The target is the chorismate mutase from Sulfuricurvum: MTSLPDIRSAIDKIDSKIIALIADRRSLVLSAAPFKDSPVGETGVRVPERITSMLLSIRLQADEKGLDPDFMEKLFSELIEHSIGLEHEEWLSLAENK
The starting binder, a nanobody, numbered straight along its chain: QVQLVESGGGLVQAGGTLKLSCAASGSSFSILAMAWYRQAPGKQRELVASILSDGYTRYADSVKGRFTISKDNAENTLYLRMNSLKPEDTAVYYCKAVVNQGGRRLGYWGQGTQVTVSS

Backbone model:
């Protein structure tokens, strides 16, 4: 029989893995900044069409896994907005300093 | 070369308003983005607000709703209107321009303007 402490321990381990994946995601977001040549467009700092595409994919994946798509979209929207801010700041910092 | 000159800093009481200006001058460049940063004593320089060449703006959470970044493209001048100032806004404020110059993405900094907010 699995106990409540065992379940809580297992959740804690999953949370640690989620945090690690978020850290990996952050590193990739920052790695994209050097490839952005302009403030807008497909290779620009801000890409609204990609955000829409990401959120649609997230909703479809959530539905497929039996998760609430509205909740998952909300969660990822916050993560994506935070990530855009980080990438934006990184992009500004990468200009060759004069 | 590109030069940035900030102005408009000073001493103001809490709750007050200031407007900072940053004039960009030089030859053979186009502005991709401009930004205001600030650095309080003993702290790292932090991004306060930015504006891209198409007008898109972003703000640090700590200033959102109180500060407004804007630009005058004809004058190559960046502005920061700071309302509801708090003692924690006390810092040297720096202007940064990210430009395209000769096909290179270059960053230029102003020399800073002091903002002091007294309680």
């Amino acid at each position: 029989m699995t106990s409540l402490p065992d379940i809580r321990s297992a959740i804690d381990k999953i949370d640690s893995k989620i945090i690690a994946l978020i850290a990996d995601r952050r590193s990739l977001v920052l790695s994209a900044a050097p490839f952005k040549d302009s403030p807008v467009g497909e290779t620009g700092v801000r890409v609204p069409e990609r955000i829409t595409s990401m959120l649609l994919s997230i909703r479809l994946q959530a539905d497929e896994k039996g998760l609430d798509p509205d909740f998952m979209e909300k969660l990822f929207s916050e993560l994506i907005e935070h990530s855009i801010g980080l990438e934006h700041e990184e992009w500004l910092s990468l200009a060759e300093n004069k | 070369q590109v030069q940035l000159v900030e102005s408009g800093g000073g001493l103001v009481q809490a709750g007050g308003t200031l407007k900072l200006s940053c004039a960009a001058s030089g030859s053979s460049f186009s502005i991709l983005a401009m930004a205001w940063y600030r650095q309080a004593p003993g702290k790292q320089r932090e991004l306060v607000a930015s504006i891209l060449s198409d007008g898109y703006t972003r703000y640090a959470d700590s200033v959102k709703g109180r500060f407004t970044i804007s630009k005058d493209n004809a004058e190559n001048t960046l502005y920061l209107r700071m309302n509801s100032l708090k003692p924690e806004d006390t810092a040297v404020y720096y202007c940064k321009a990210v430009v395209n110059q000769g096909g290179r993405r270059l960053g230029y900094w102003g020399q800073g303007t002091q903002v002091t907010v007294s309680s």
Structures and outcomes alike are computed, never measured: every effect on binding here comes from how a structure prediction model scores the interface.

### Mutant 1: Asp54→Trp + Arg105→Asp

Problem: Take the starting design as the running best. Asp54 sits in CDR2 and Arg105 in CDR3. Is Asp54→Trp + Arg105→Asp an upgrade over the running best for binding?

Solution: No, it's a predicted downgrade, and the starting design stays. The model settles on no placement for the binder before or after, so there are no contacts to compare. Chemically, the pair trades a small acid for a large aromatic and turns a positive charge negative. Either change might hurt, and the pair can't say which does.

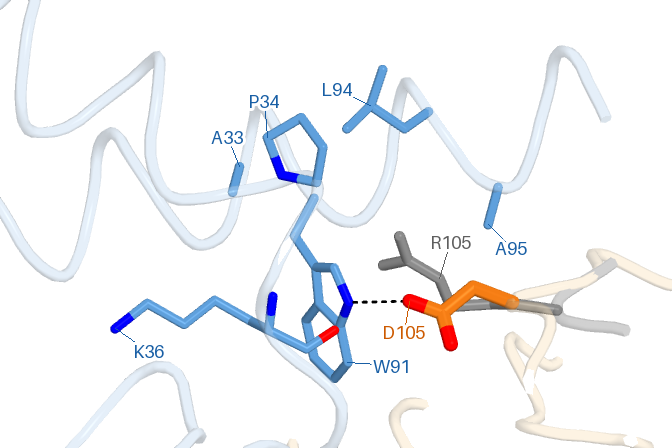
Close-up of Arg105→Asp, with target residues Lys36, Trp91 and Ala95 among those drawn. These views use one predicted model apiece and draw its polar contacts as dashes; the text counts only contacts that most of the models share.

### Mutant 2: Asp54→Glu

Problem: Now a gentler mutation at the same CDR2 position. The acid remains and its side chain grows by one carbon. In which direction does Asp54→Glu push binding?

Solution: Downward, by the model's prediction, so the starting design is kept. Neither version is placed reliably on the target, which means the contacts can't explain the drop. The charge is unchanged, so the added length is the likelier cause, though that is only an inference.

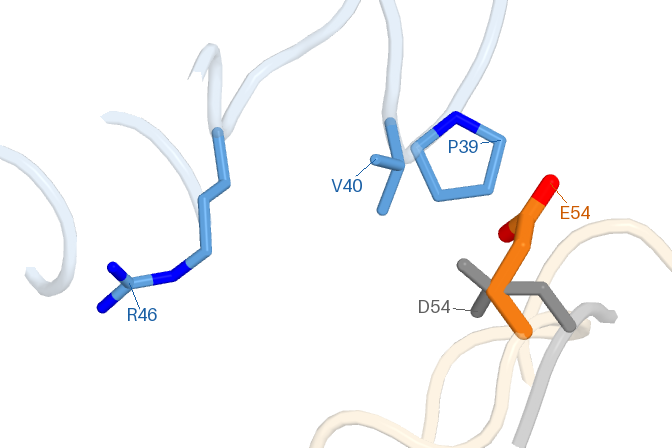
Close-up of Asp54→Glu, with target residues Pro39, Val40 and Arg46.

### Mutant 3: Leu32→Ile

Problem: Leu32 lies in CDR1. Isoleucine has the same number of carbons, branched closer to the backbone. Is Leu32→Ile likely to be harmful to binding?

Solution: No, likely neutral: the predicted ranking is about the same, and the running best doesn't change. Yet something does appear in the model. Leu32 had no readable contacts, whereas Ile32 rests against the target's Pro39 and Trp91. A greasy side chain suits those two neighbors, but here the new contacts bring no predicted gain.

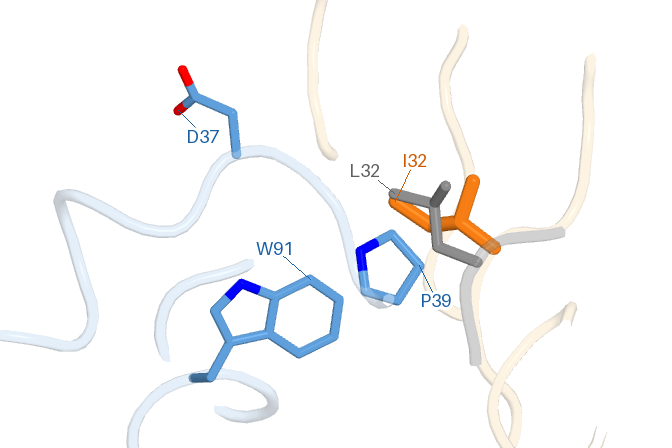
Close-up of Leu32→Ile, with target residues Asp37, Pro39 and Trp91.

### Mutant 4: Arg105→Leu

Problem: Back to Arg105 in CDR3, this time on its own. Leucine gives up the positive charge and the hydrogen-bonding group and keeps only a greasy chain. Would you please tell me where the Arg105→Leu variant stands relative to the running best in terms of binding the target?

Solution: Behind it, as predicted, and the starting design carries on. The model commits to no binding position for either version, so what Arg105 does has to be guessed. A fair inference is that its charge or polarity is useful, since leucine lacks both.

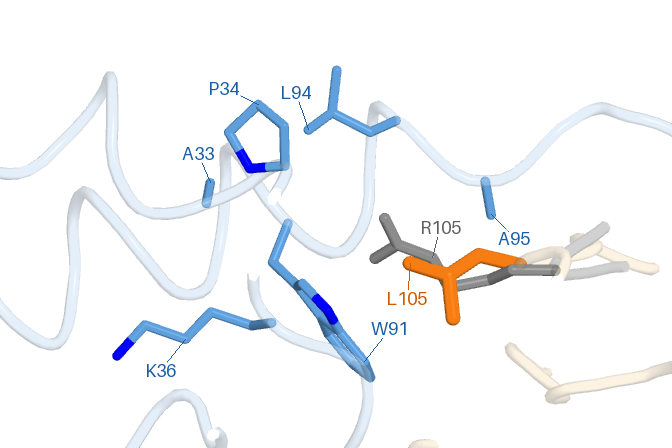
Close-up of Arg105→Leu, with target residues Lys36, Trp91 and Ala95 among those drawn.

### Mutant 5: Ala35→Ser

Problem: Ala35 is at the end of CDR1. Serine is nearly as small but adds a hydroxyl group. How's binding affected by Ala35→Ser?

Solution: Negatively, according to the prediction, and the mutation is dropped. There are no dependable contacts on either side of the comparison. Perhaps the hydroxyl is unwelcome in a spot that suits a plain methyl group, but the model shows nothing that would confirm it.

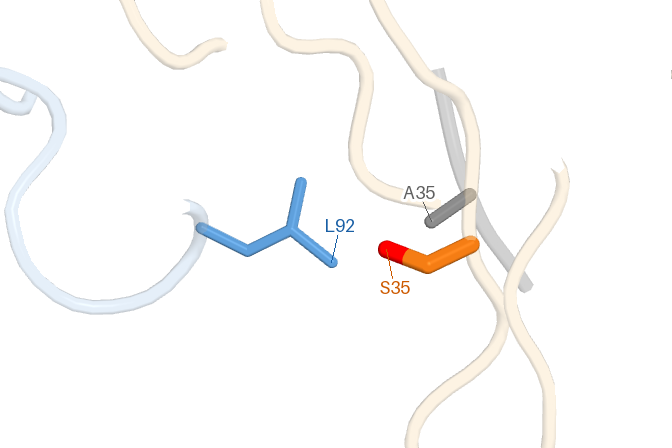
Close-up of Ala35→Ser, with target residue Leu92.

### Mutant 6: Leu52→Arg + Leu106→Phe

Problem: Two leucines change together. Leu52, in CDR2, becomes long and charged, while Leu106, in CDR3, becomes aromatic. Is Leu52→Arg + Leu106→Phe an upgrade over the running best for binding?

Solution: No, the model predicts a downgrade, and the starting design remains in place. Once more, neither old nor new side chains have a trustworthy position against the target. Putting a charge where a greasy side chain stood is a plausible cost, but the larger ring at 106 may matter as well, and nothing here separates the two.

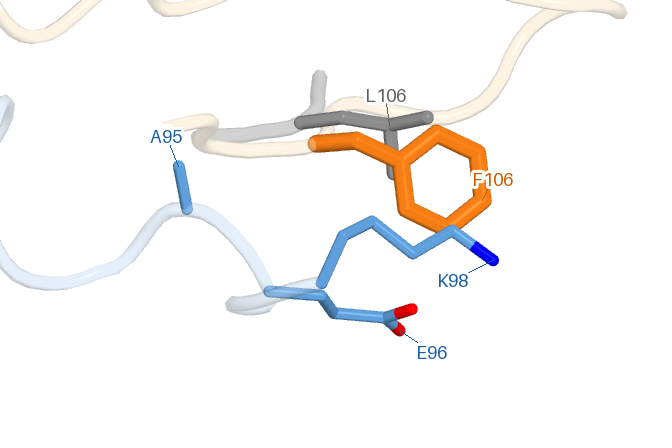
Close-up of Leu106→Phe, with target residues Ala95, Glu96 and Lys98.

### Mutant 7: Leu32→Met + Arg58→Tyr

Problem: Position 32 in CDR1 returns, now with a long, flexible, greasy methionine. In CDR2, Arg58 loses its charge and becomes an aromatic tyrosine. In which direction does Leu32→Met + Arg58→Tyr push binding?

Solution: Upward, in the model's estimate, and both mutations are carried forward as the new running best. The contacts become readable too: Met32 lies against the target's Pro39 and Trp91, and Tyr58 against Ile84 and Gly85. These are mostly greasy surfaces, which probably suit both newcomers. The gain belongs to the pair. Ile32 touched the same two residues without any benefit, which hints at Tyr58 but doesn't prove its part.

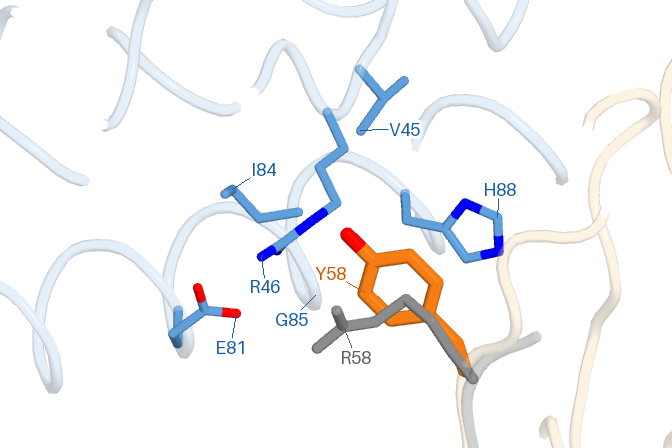
Close-up of Arg58→Tyr, with target residues Arg46, Ile84, Gly85 and His88 among those drawn.

### Mutant 8: Val98→Leu + Arg105→His

Problem: Both positions are in CDR3. Valine grows by one carbon, and arginine gives way to a shorter ring that carries less positive charge. Is Val98→Leu + Arg105→His likely to be harmful to binding?

Solution: Yes, likely harmful, and by a large margin; the running best stands. In it, Val98 nestles against the target's Trp91, Leu92 and Ala95. The Arg105 side chain hydrogen-bonds to the backbone of Lys36 and lies on Trp91 and Ala95, while its own backbone pairs with that of Glu96. In the mutant, the model loses its hold on the binder's position and none of this can be seen. Histidine is probably too short to replace arginine's reach, but the leucine shares the blame.

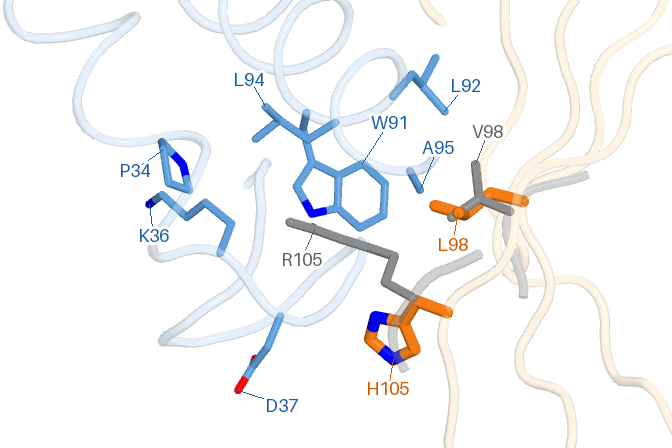
Close-up of Val98→Leu and Arg105→His, with target residues Lys36, Trp91, Leu92 and Ala95 among those drawn.

### Mutant 9: Tyr108→Leu

Problem: Tyr108 sits near the end of CDR3. Leucine is greasy but has no ring and no hydroxyl. Would you please tell me where the Tyr108→Leu variant stands relative to the running best in terms of binding the target?

Solution: Behind it, the model predicts, so Tyr108 stays. In the running best, it rests against the target's Lys98, and with leucine the predicted arrangement is no longer reliable. An aromatic ring can pair well with a positively charged lysine, so losing the ring may be the cost.

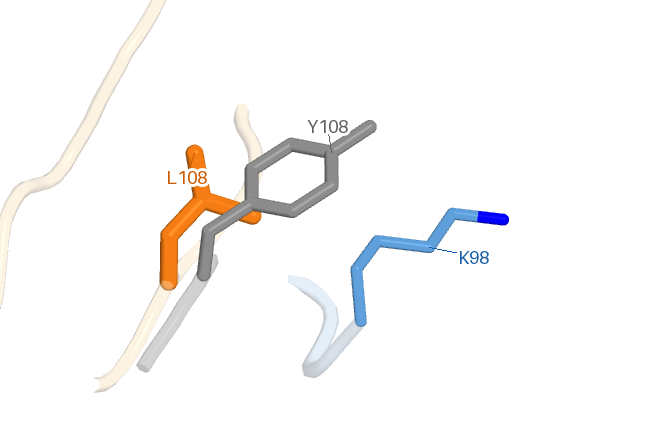
Close-up of Tyr108→Leu, with target residue Lys98.

### Mutant 10: Arg105→Gly + Leu106→Gln

Problem: Two CDR3 neighbors change. Arg105 loses its whole side chain, and greasy Leu106 becomes polar. How's binding affected by Arg105→Gly + Leu106→Gln?

Solution: Negatively, and the predicted fall is large; neither mutation is kept. Before, Arg105 bonds to the backbone of Lys36 and covers Trp91 and Ala95, while Leu106 lies along Glu96 and Lys98. Afterward, no position holds up well enough to read. Glycine can't supply any of arginine's side-chain contacts, which probably matters, but glutamine's share is unknown.

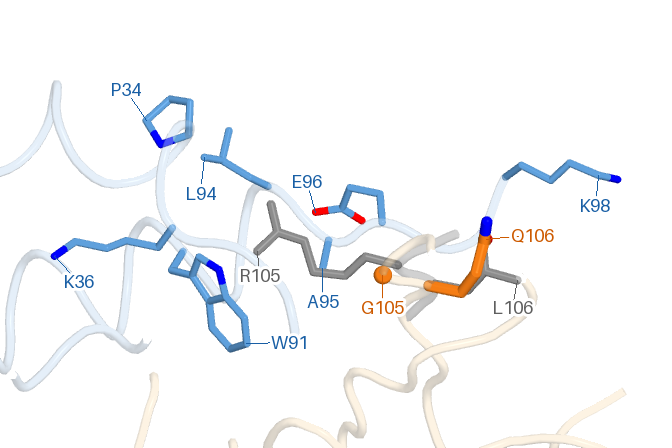
Close-up of Arg105→Gly and Leu106→Gln, with target residues Lys36, Trp91, Glu96 and Lys98 among those drawn.

### Mutant 11: Val98→Ala + Gly107→Ala

Problem: Still in CDR3, Val98 shrinks and Gly107 gains a methyl group. Is Val98→Ala + Gly107→Ala an upgrade over the running best for binding?

Solution: No, it's a downgrade, and a big one in the prediction. The running best is unchanged. There, Val98 fills in against Trp91, Leu92 and Ala95, and the backbone of Gly107 bonds with the backbones of Glu96 and Lys98. The mutant shows no dependable contact at either position. Alanine offers less greasy surface than valine, a likely loss, although the change at 107 could contribute.

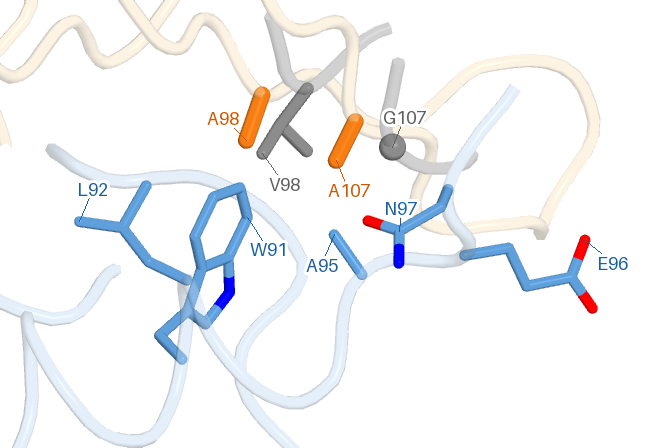
Close-up of Val98→Ala and Gly107→Ala, with target residues Trp91, Leu92, Ala95 and Glu96 among those drawn.

### Mutant 12: Leu52→Val

Problem: Position 52 in CDR2 comes back, this time staying greasy and merely losing a carbon. In which direction does Leu52→Val push binding?

Solution: Upward, on the model's reckoning, and Val52 joins the running best. The contacts don't explain why: Leu52 touches the target's Pro39 and His88, while Val52 keeps only Pro39. Perhaps the smaller side chain simply fits better there, but that is a guess.

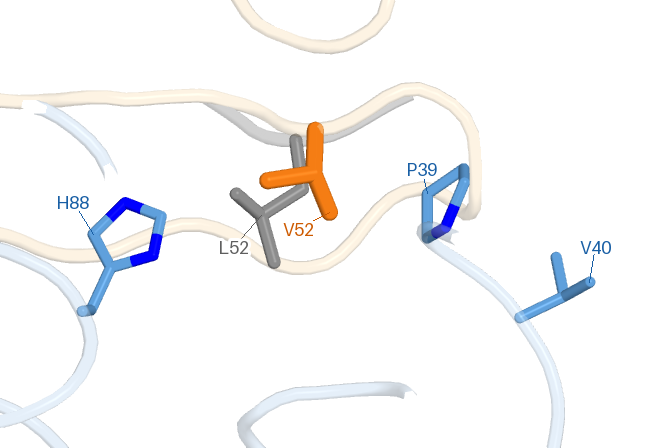
Close-up of Leu52→Val, with target residues Pro39, Val40 and His88.

### Mutant 13: Ser50→Arg + Tyr56→Lys

Problem: Two CDR2 positions each gain a positive charge, one replacing a small polar side chain and the other an aromatic one. Is Ser50→Arg + Tyr56→Lys likely to be harmful to binding?

Solution: Yes, likely harmful, with a large predicted drop, so both mutations are left behind. In the running best, Ser50 hydrogen-bonds to the target's His88 and Tyr56 lies against Arg46. In the mutant, the model can't place the binder dependably. A lysine facing Arg46 would set like charges together, which is a reasonable suspect, but bulky Arg50 is another.

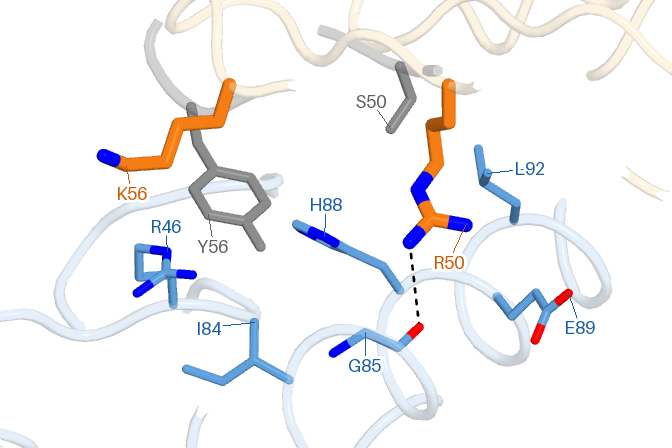
Close-up of Ser50→Arg and Tyr56→Lys, with target residues Arg46, Ile84, Gly85 and His88 among those drawn.

### Mutant 14: Asp54→Glu

Problem: We have met this mutation before, on the starting design. The background now carries Met32, Val52 and Tyr58. Would you please tell me where the Asp54→Glu variant stands relative to the running best in terms of binding the target?

Solution: Well ahead of it, by prediction, and Glu54 is carried forward. Position 54 touches the target's Val40 both before and after. What's new is nearby: Tyr56 also reaches Val40, and Tyr58 gains a hydrogen bond to Arg46. The longer acid may favor this arrangement. Since the same mutation ranked worse at the start, its value seems to depend on its surroundings.

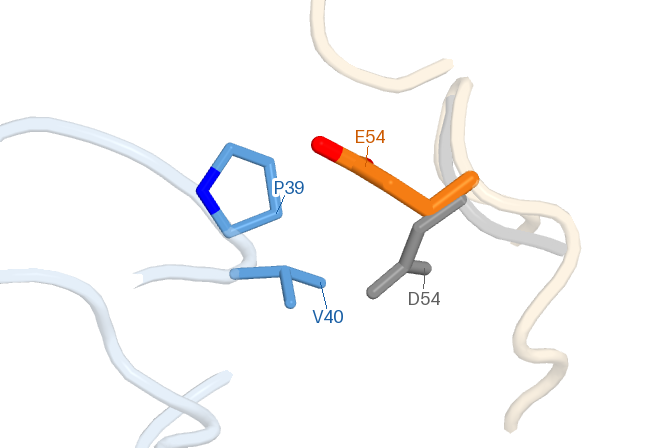
Close-up of Asp54→Glu, with target residues Pro39 and Val40.

### Mutant 15: Leu106→Ile + Gly107→Ala

Problem: Two small changes come side by side in CDR3: a leucine is rebranched, and a glycine gains a methyl group. How's binding affected by Leu106→Ile + Gly107→Ala?

Solution: It isn't, really; the predicted ranking is about level, and the running best keeps Leu106 and Gly107. Ile106 still lies on the target's Glu96 and Lys98, and the backbone of residue 107 keeps its bonds to the same two. Arg105 and Trp109 pick up hydrogen bonds, to the backbone of Trp91 and to Asn97, and Arg104 no longer crowds the like-charged Lys98. None of that lifts the ranking. The likely reason for the tie is that the greasy contact and the backbone pairing both survive.

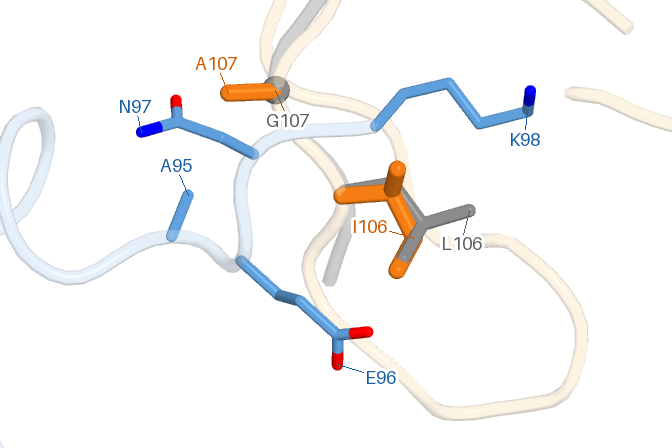
Close-up of Leu106→Ile and Gly107→Ala, with target residues Ala95, Glu96, Asn97 and Lys98.

### Mutant 16: Tyr58→Asn

Problem: In CDR2, Tyr58 becomes asparagine, which is polar but much smaller and has no ring. Is Tyr58→Asn an upgrade over the running best for binding?

Solution: No, it's a steep predicted downgrade, and Tyr58 stays. Tyrosine hydrogen-bonds to the target's Arg46 and spreads over Ile84, Gly85 and His88. Asparagine manages only a light touch on Gly85 and His88. Met32 picks up Ser38, which evidently doesn't make up for it. The loss of the large aromatic ring and the bond to Arg46 probably accounts for the fall.

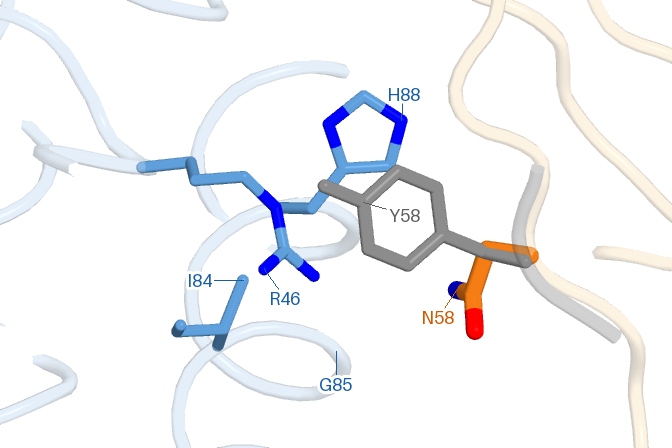
Close-up of Tyr58→Asn, with target residues Arg46, Ile84, Gly85 and His88.

### Mutant 17: Met32→Trp

Problem: In CDR1, Met32 becomes tryptophan, the largest side chain of all. In which direction does Met32→Trp push binding?

Solution: Nowhere much; the prediction stays put, and so does Met32. Trp32 keeps the contacts with the target's Pro39 and Trp91 and adds Asp37 and Ser38, while Arg105 gains a hydrogen bond to the backbone of Trp91. More contact doesn't mean a better ranking here. Perhaps methionine already covers the greasy part that counts.

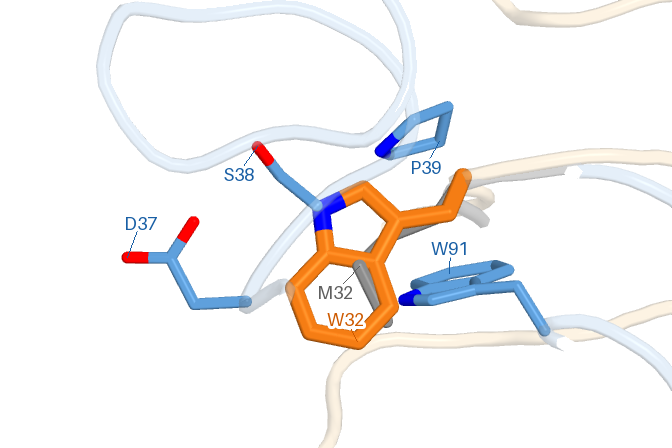
Close-up of Met32→Trp, with target residues Asp37, Ser38, Pro39 and Trp91.

### Mutant 18: Ala33→Gly

Problem: Next door in CDR1, Ala33 loses its single methyl group. Is Ala33→Gly likely to be harmful to binding?

Solution: Yes, likely harmful, and the predicted loss is large, so Ala33 remains. Its methyl group only grazes the target's His88, Trp91 and Leu92, and glycine has no lasting contact with any of them. Such slight contacts hardly explain so large a drop. Glycine also makes a backbone more flexible, which may be part of the answer.

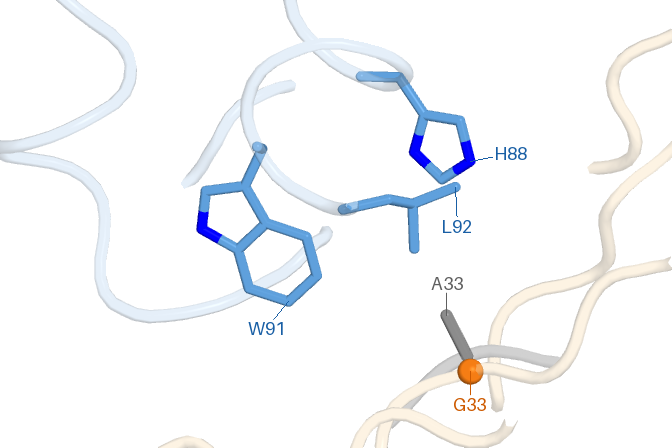
Close-up of Ala33→Gly, with target residues His88, Trp91 and Leu92.

### What this target wants

The overall best is the starting design plus Leu32→Met, Arg58→Tyr, Leu52→Val and Asp54→Glu, predicted to rank far above the start: QVQLVESGGGLVQAGGTLKLSCAASGSSFSIMAMAWYRQAPGKQRELVASIVSEGYTYYADSVKGRFTISKDNAENTLYLRMNSLKPEDTAVYYCKAVVNQGGRRLGYWGQGTQVTVSS

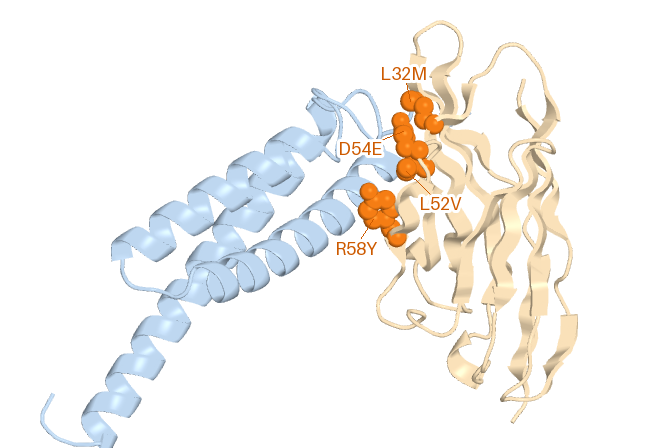
The whole final complex, target pale blue and binder pale orange, with the side chains that differ from the start as orange spheres.

So what do the predictions favor? In CDR2, an aromatic at 58, where tyrosine covers Ile84, Gly85 and His88 and bonds to Arg46; asparagine loses most of that. They favor a compact greasy residue at 52, beside Pro39, and an acid at 54, with glutamate better than aspartate only once the surroundings had changed. Ser50 and Tyr56 look worth keeping, though they were only tested together, against positive charges.

In CDR3, they favor arginine at 105, which reaches the backbone of Lys36 and lies on Trp91 and Ala95. Leucine alone ranks worse there, and aspartate, histidine and glycine all fell in pairs. Valine at 98 suits the greasy patch of Trp91, Leu92 and Ala95, although its replacements were also tested only in pairs. Tyrosine beats leucine at 108, beside Lys98. Position 106 seems to accept leucine or isoleucine, and alanine at 107 is tolerated in one pair but not cleared by the other.

In CDR1, position 32 wants something greasy and is relaxed about which, while alanine is favored at 33 over glycine and at 35 over serine.

What to avoid, then? Trimming the side chains that cover the target, adding positive charge near Arg46, and counting contacts as if each one must improve the prediction.